Reading an Interface Through Its Mutants: A Three-Helix Minibinder on a DUF433 Domain

The target is a DUF433 domain-containing protein from Thermoproteota. Its binding site is a chemical patchwork. Greasy and aromatic side chains (W24, M25, L29, W34, L75, W76) lie among charged ones: R20 and R71 are basic, E42 is acidic. A binder has to bury the first group without leaving the second unpaired.

Structures and outcomes alike are computed, not measured, so experiments could tell a different story.

Target sequence: MPVVKTPGVLGGSARIEGTRIAVWMIVSLIRSGWTVEQILEEYPGLTREQVEEALAYYEEHRDEVDGEIERADELWEIGKRHSEADLRAREAEEALRRALREAG

Starting binder, a 79-residue minibinder: MSDFLAFLRRGAVSLALRLLRRVLRGDAPSQEDILDEIDELAEDEVSEEEKELVIEIFNAWYVQFKIDLRRARRARRRQ

The predicted pose of the binder on its target:
Amino acid sequence: MPVVKTPGVLGGSARIEGTRIAVWMIVSLIRSGWTVEQILEEYPGLTREQVEEALAYYEEHRDEVDGEIERADELWEIGKRHSEADLRAREAEEALRRALREAG
Amino acid sequence: MSDFLAFLRRGAVSLALRLLRRVLRGDAPSQEDILDEIDELAEDEVSEEEKELVIEIFNAWYVQFKIDLRRARRARRRQ
């Protein structure tokens, strides 16, 4: 099964065909020290061949996938800063959601 | 425009965090089930652009939390 990119699916990120599992996710886990077996336990719908194809894609497209990992790291940092202000953010979010529902 | 996008990001961050907390509490549907829930949100409440952003944030956090959780479990076993 190939790696594919589809507009509107995971923002167009390279993913394992037939799944919403992006190549950058697999690479991130491997880099952190996960084995392929641990990845298959986390994603039981995958085969070893599919994980290996994602890793092969990365070897040919390092800049693309590294950029996606960097963005994921940025989103993680945003989340850490946000979590301490979570109560105030919920109040602001709720006000926005109410306004959006009322406006249409 | 940048103020509006920053505001949307804060809302998407809050929603993604609530969804992740469900996973971490053990009330957890799978990662895929959460993605389905996001896709099913009514369009008049959450735009398609917001859904894409929430999914992106949720996936980034999900992967990092799984990494951190395994590291924490490995550290405890060394004791």

The binder's contacting residues up to position 21 lie on helix 1, those from 31 to 39 on helix 2, and those from 52 to 71 on helix 3. Helix 1 meets the target's H82 and S83, helix 2 meets R20 and Y43, and helix 3 covers the greasy centre. Each mutant below is compared with the parent sequence, the best design so far. Changes join the parent only when the mutant is predicted to be better.

1. The first mutant carries I57A, I67K and R71W, all on helix 3. Together they are predicted to be severely harmful. In the parent, I57 packs against the target's L75, and I67 against S28, L29 and S32. A57 hardly reaches L75. K67 hydrogen-bonds to S28 but gives up L29, while W71 finds no lasting partner. Lost greasy contact is a likely reason, though the three changes cannot be separated.

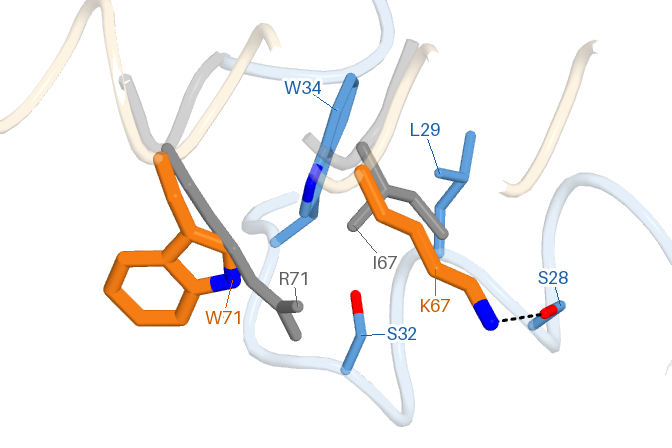
The changes I67K and R71W near the target's S28, L29, S32 and W34, with the old side chains gray, the new ones orange and the target's residues blue. Only one of the repeated predictions is pictured each time, with dashes for its possible hydrogen bonds; a bond that most other predictions lack is treated as absent in the text.

2. Next come L17Q on helix 1 with L53P and I55L on helix 3. This mutant is predicted to be severely harmful. The parent's L17 packs on the target's S83, whereas L53 and I55 make only slight contact with R71 and L10. The model finds no dependable placement for the mutant, so new contacts cannot be read. Proline tends to break helices, which makes L53P a plausible suspect.

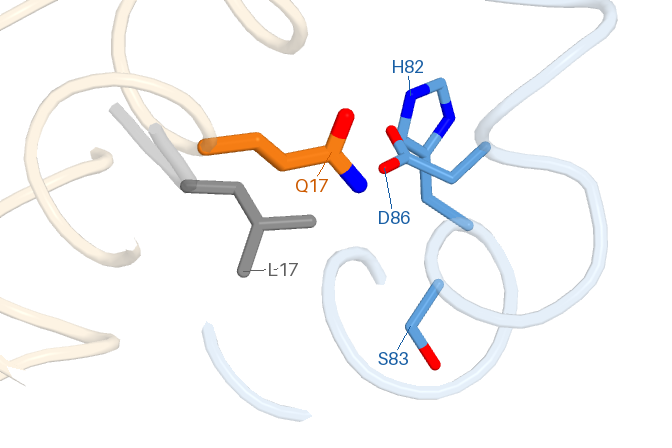
The change L17Q, laid onto the earlier design's pose, near the target's H82, S83 and D86.

3. Here R21Y on helix 1 joins E56S and Q64V on helix 3. The prediction is again severely harmful. R21 sits near the target's R90, a like charge, and Y21 gains no steady contact in its place. V64 still packs on W76, as Q64 does. E56, however, forms a salt bridge with R71 and packs on L75, and S56 only grazes L75. The binder also shifts, and E32 loses its salt bridge with R20. The missing charge pairing may contribute.

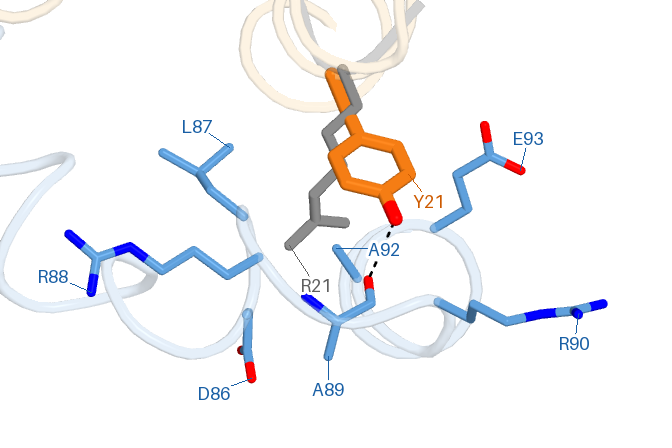
The change R21Y near the target's D86, L87, R88, A89, R90, A92 and E93.

4. The changes are L35D on helix 2 and D44N in a loop. An acid facing the target's R20 sounds attractive, yet the pair is predicted to be severely harmful. L35 packs on R20, and D35 scarcely meets it. Residue 44 has no steady contact before or after. The binder shifts: V13 leaves H82 and Q31 leaves Y43, while K66 gains a hydrogen bond to Y43. Perhaps the shorter, polar side chain cannot replace leucine's packing.

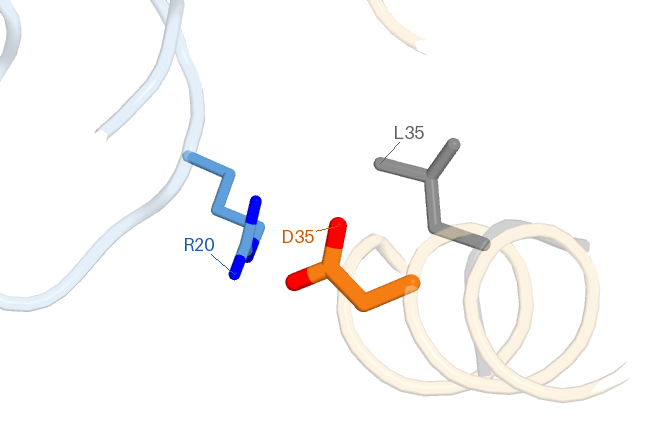
The change L35D near the target's R20.

5. K66D and R71H both fall on helix 3. They are predicted to be severely harmful. The parent's K66 packs on the target's W34 and E42 and forms a salt bridge with E42; R71 makes only marginal contact with S32. No trustworthy placement emerges for the mutant. K66D would set an acid where a base had faced E42, so charge repulsion is a reasonable inference.

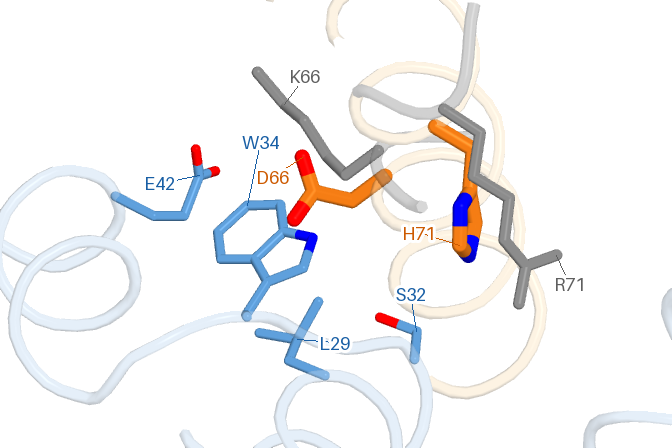
The changes K66D and R71H, laid onto the earlier design's pose, near the target's L29, S32, W34 and E42.

6. This mutant combines G11S and V13R on helix 1 with E56Q on helix 3. It is predicted to be harmful, though less drastically than those before it. V13 packs on the target's H82; R13 merely brushes I78 and G79. Q56 keeps a hydrogen bond to R71 but not the salt bridge. S11 touches nothing steadily, as G11 did. Elsewhere E52 gains a hydrogen bond to the backbone of G11 and N59 packs on W24, while Q31, E32 and Y62 lose contacts with Y43, R20 and E42. Losing the E56 charge may be part of the cost.

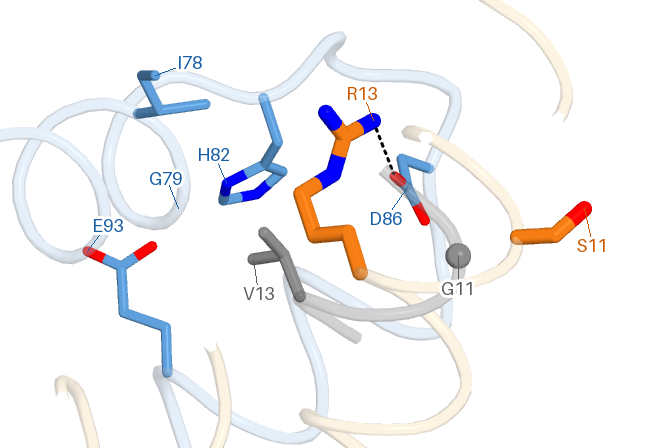
The changes V13R and G11S near the target's I78, G79, H82, D86 and E93.

7. I57L and Q64L are both on helix 3, and both look mild on paper. Even so, they are predicted to be severely harmful. In the parent, I57 packs on the target's L75 and Q64 on W76. The mutant has no placement that can be relied on, and the parent's contacts do not explain why.

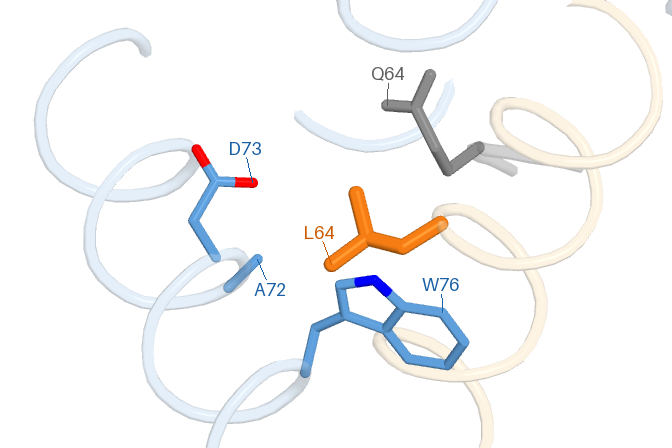
The change Q64L near the target's A72, D73 and W76.

8. The changes are R21N on helix 1 and W61F and F65I on helix 3. This mutant is predicted to be helpful. W61 hydrogen-bonds to the backbone of the target's L75 and packs on W76 and G79; F61 gives up the hydrogen bond but keeps the packing. I65, like F65, touches W76 lightly. N21 makes no steady contact, but it removes a like charge near R90, which may help. All three changes pass into the parent sequence.

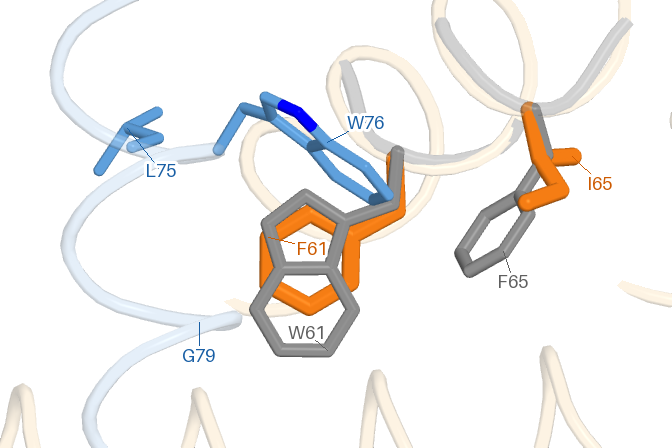
The changes W61F and F65I near the target's L75, W76 and G79.

9. To the new parent are added E32R on helix 2 and E52S and A60E on helix 3. The result is predicted to be severely harmful. E32 forms a salt bridge with the target's R20, E52 lightly touches G8, and the small A60 nestles against A72 and L75. The mutant's placement is too uncertain to read. E32R would put two basic residues face to face, a plausible source of trouble.

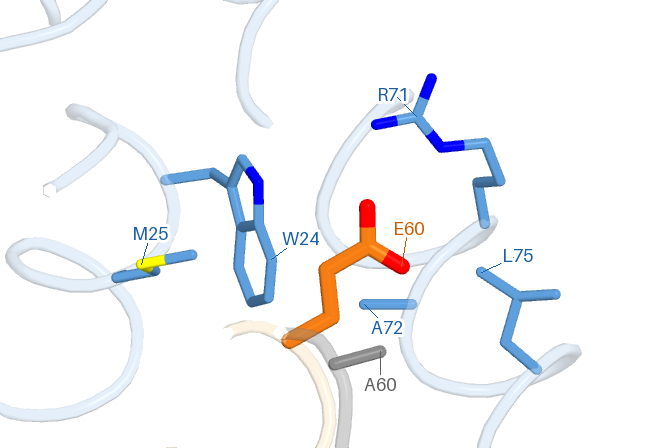
The change A60E near the target's W24, M25, R71, A72 and L75.

10. E32I on helix 2 is combined with I57L and I65K on helix 3. The mutant is predicted to be harmless, with no real gain, so the parent stands. I32 trades the salt bridge with the target's R20 for packing on I21. L57 packs on L75 as I57 does, and K65 packs on W76. L17 and L20 gain contacts with G79 and W76, while K66 and R70 lose packing on E42 and Q38. New greasy contact may offset the lost charge pair.

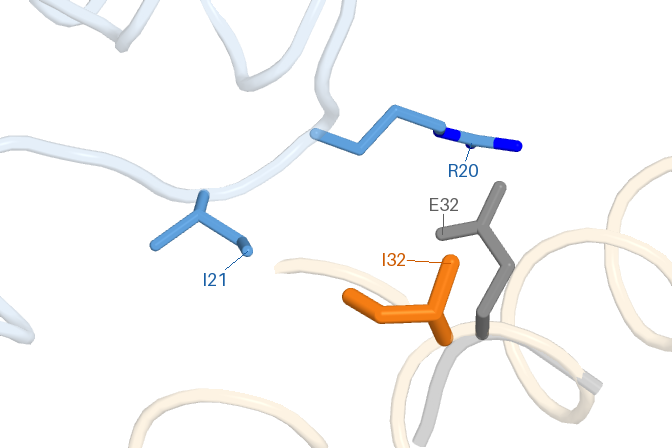
The change E32I near the target's R20 and I21.

11. Q31K lies on helix 2 and I57S on helix 3. Together they are predicted to be severely harmful. Q31 hydrogen-bonds to the target's Y43 and packs on it; K31 retains only the packing. S57 barely grazes L75, where I57 packs. V63 also loses L29, and I67 loses S28. Serine is small and polar, so it probably fills this greasy spot poorly.

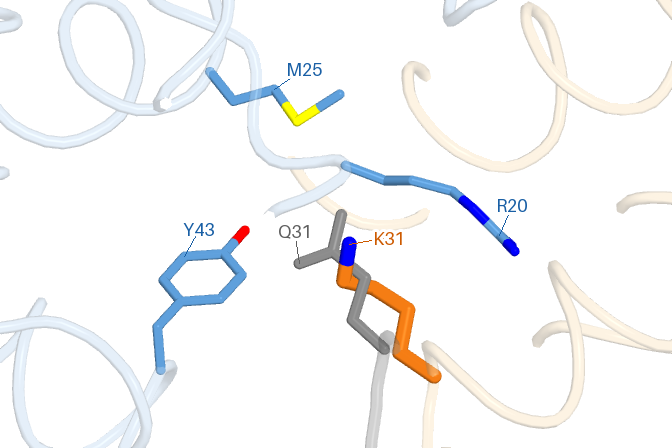
The change Q31K near the target's R20, M25 and Y43.

12. F61M, K66Y and D68I all sit on helix 3. They are predicted to be severely harmful. F61 packs on the target's W76 and G79, K66 pairs with E42 and packs on W34, and D68 is only in light contact with W76. The model cannot settle where this mutant binds. Tyrosine cannot supply lysine's positive charge opposite E42, which may matter.

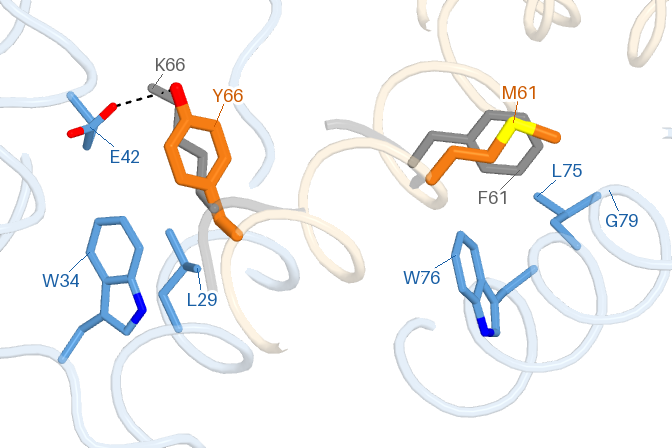
The changes K66Y and F61M near the target's L29, W34, E42, L75, W76 and G79.

13. This mutant has V13A on helix 1, L35Q on helix 2 and R71M on helix 3. The prediction is severely harmful. V13 packs on the target's H82, L35 packs on R20, and R71 makes slight contact with S32. No new contacts can be trusted. Both V13A and L35Q reduce greasy surface, a possible cause that cannot be assigned to either.

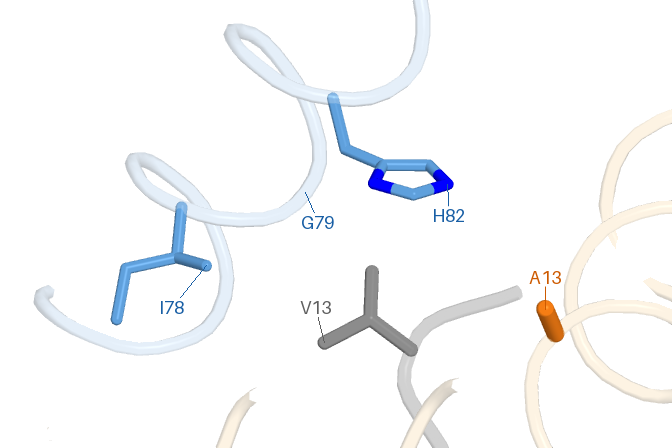
The change V13A, laid onto the earlier design's pose, near the target's I78, G79 and H82.

14. Q31H on helix 2 is paired with I57L on helix 3. The pair is predicted to be helpful. H31 preserves both the hydrogen bond to the target's Y43 and the packing on it, and L57 still packs on L75. E32 exchanges its salt bridge with R20 for a hydrogen bond to that residue's backbone, and also packs on I21. I67 loses L29. Histidine's aromatic ring may suit Y43. Both changes enter the parent sequence.

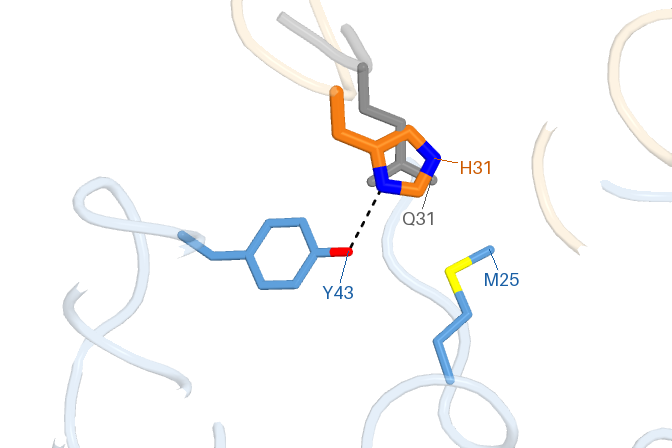
The change Q31H near the target's M25 and Y43.

15. E32Y on helix 2 joins D68E and R70P on helix 3. The mutant is predicted to be severely harmful. Y32 packs on the target's I21 and Y43 but loses the hydrogen bond to R20's backbone. R70 packs on W34 and Q38 and hydrogen-bonds to Q38; P70 holds neither. E68 has no steady contact. E52 and I55 gain contacts around G8, L10 and R20, but D36 loses its salt bridge with R20. Proline's poor fit within a helix may contribute.

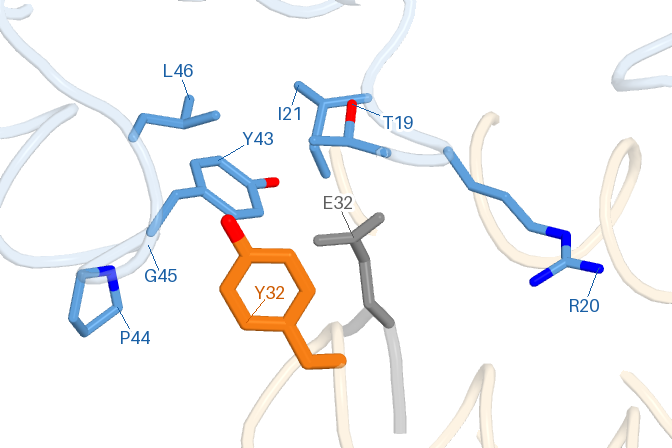
The change E32Y near the target's T19, R20, I21, Y43, P44, G45 and L46.

16. The changes are D36R on helix 2 and E52Q and D68E on helix 3. They are predicted to be harmless, but no improvement, and the parent is kept. D36 forms a salt bridge with the target's R20, which R36 barely touches. Q52 and E68 keep only light contacts, and E32 loses both R20's backbone and I21. D39 still pairs with R20, which may soften the loss.

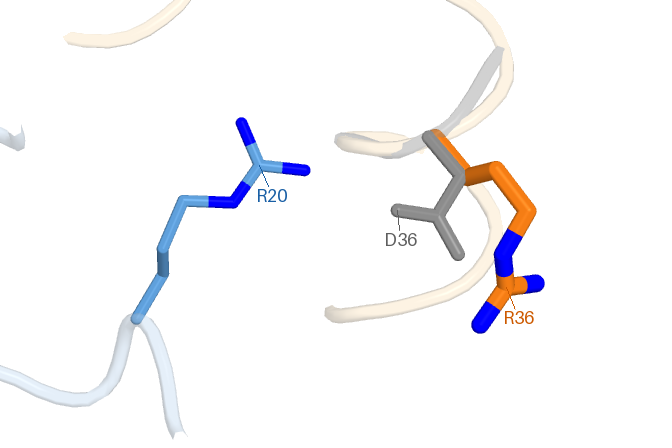
The change D36R near the target's R20.

17. N59M, F61E and K66L are all on helix 3. This mutant is predicted to be severely harmful. N59 packs on the target's M25, F61 on W76 and G79, and K66 on W34 and E42, with a salt bridge to E42. The mutant's own placement remains unresolved. F61E would set a charge against an aromatic surface, a likely but unisolated problem.

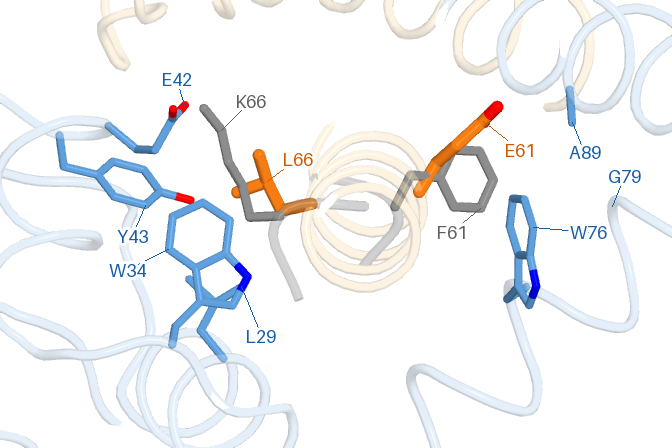
The changes K66L and F61E near the target's L29, W34, E42, Y43, W76, G79 and A89.

18. V63K and K66I are neighbours on helix 3. They are predicted to be harmful. V63 packs on the target's W24, M25 and L29; K63 keeps W24 and M25, adds S28 and gains a salt bridge with D73. I66 packs on L29, W34 and E42 but cannot form K66's salt bridge with E42. N59 and I67 swap partners, and L17 loses H82. The uncompensated charge on E42 may outweigh the new pairing at D73.

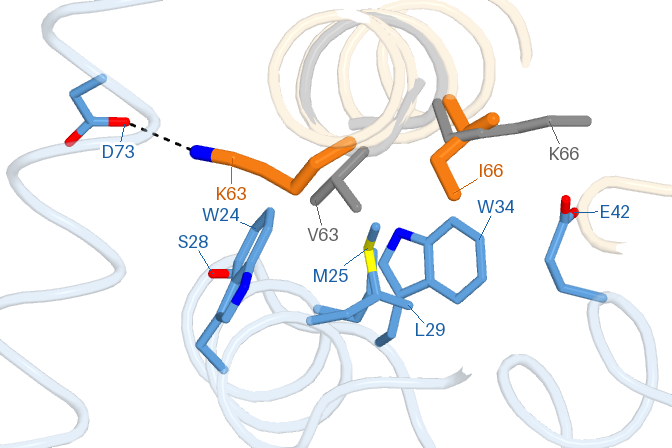
The changes V63K and K66I near the target's W24, M25, S28, L29, W34, E42 and D73.

The best design overall is the parent from mutant 14, which carries R21N, Q31H, I57L, W61F and F65I.

Final binder: MSDFLAFLRRGAVSLALRLLNRVLRGDAPSHEDILDEIDELAEDEVSEEEKELVIELFNAFYVQIKIDLRRARRARRRQ

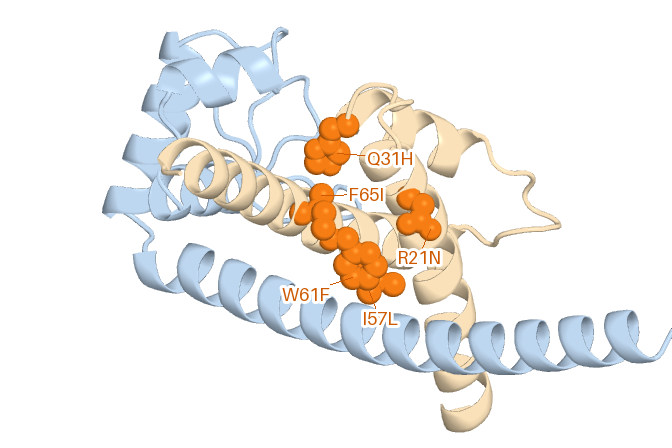
The whole final complex, with the target pale blue, the binder pale orange and the side chains that differ from the start shown as orange spheres.

What this target wants from a binder is, above all, a well-fitted helix 3. The predictions favor a greasy side chain at 57 against L75: leucine appears in both a harmless and a helpful mutant, while alanine and serine appear only in harmful ones. They favor an aromatic at 61 against W76 and G79, and lysine at 66, where W34 and E42 call for packing and positive charge together. Every replacement of K66 is predicted to be harmful, though always alongside other changes. E56, facing R71, is best left acidic on the same cautious grounds.

On helix 2, position 31 favors a side chain that both packs on Y43 and hydrogen-bonds to it, as histidine does. L35 is best kept greasy, even though it lies against R20. The acids around R20 seem partly interchangeable, since E32I and D36R each appear in a harmless mutant. On helix 1, V13 against H82 is worth keeping.

What to avoid is proline within helix 3, an acid at 66, and small polar residues where L75 needs cover. Changes at R71 and Q64 also keep poor company, but their contacts do not show why. Most of these changes were made together, so each lesson is a lead to test one change at a time.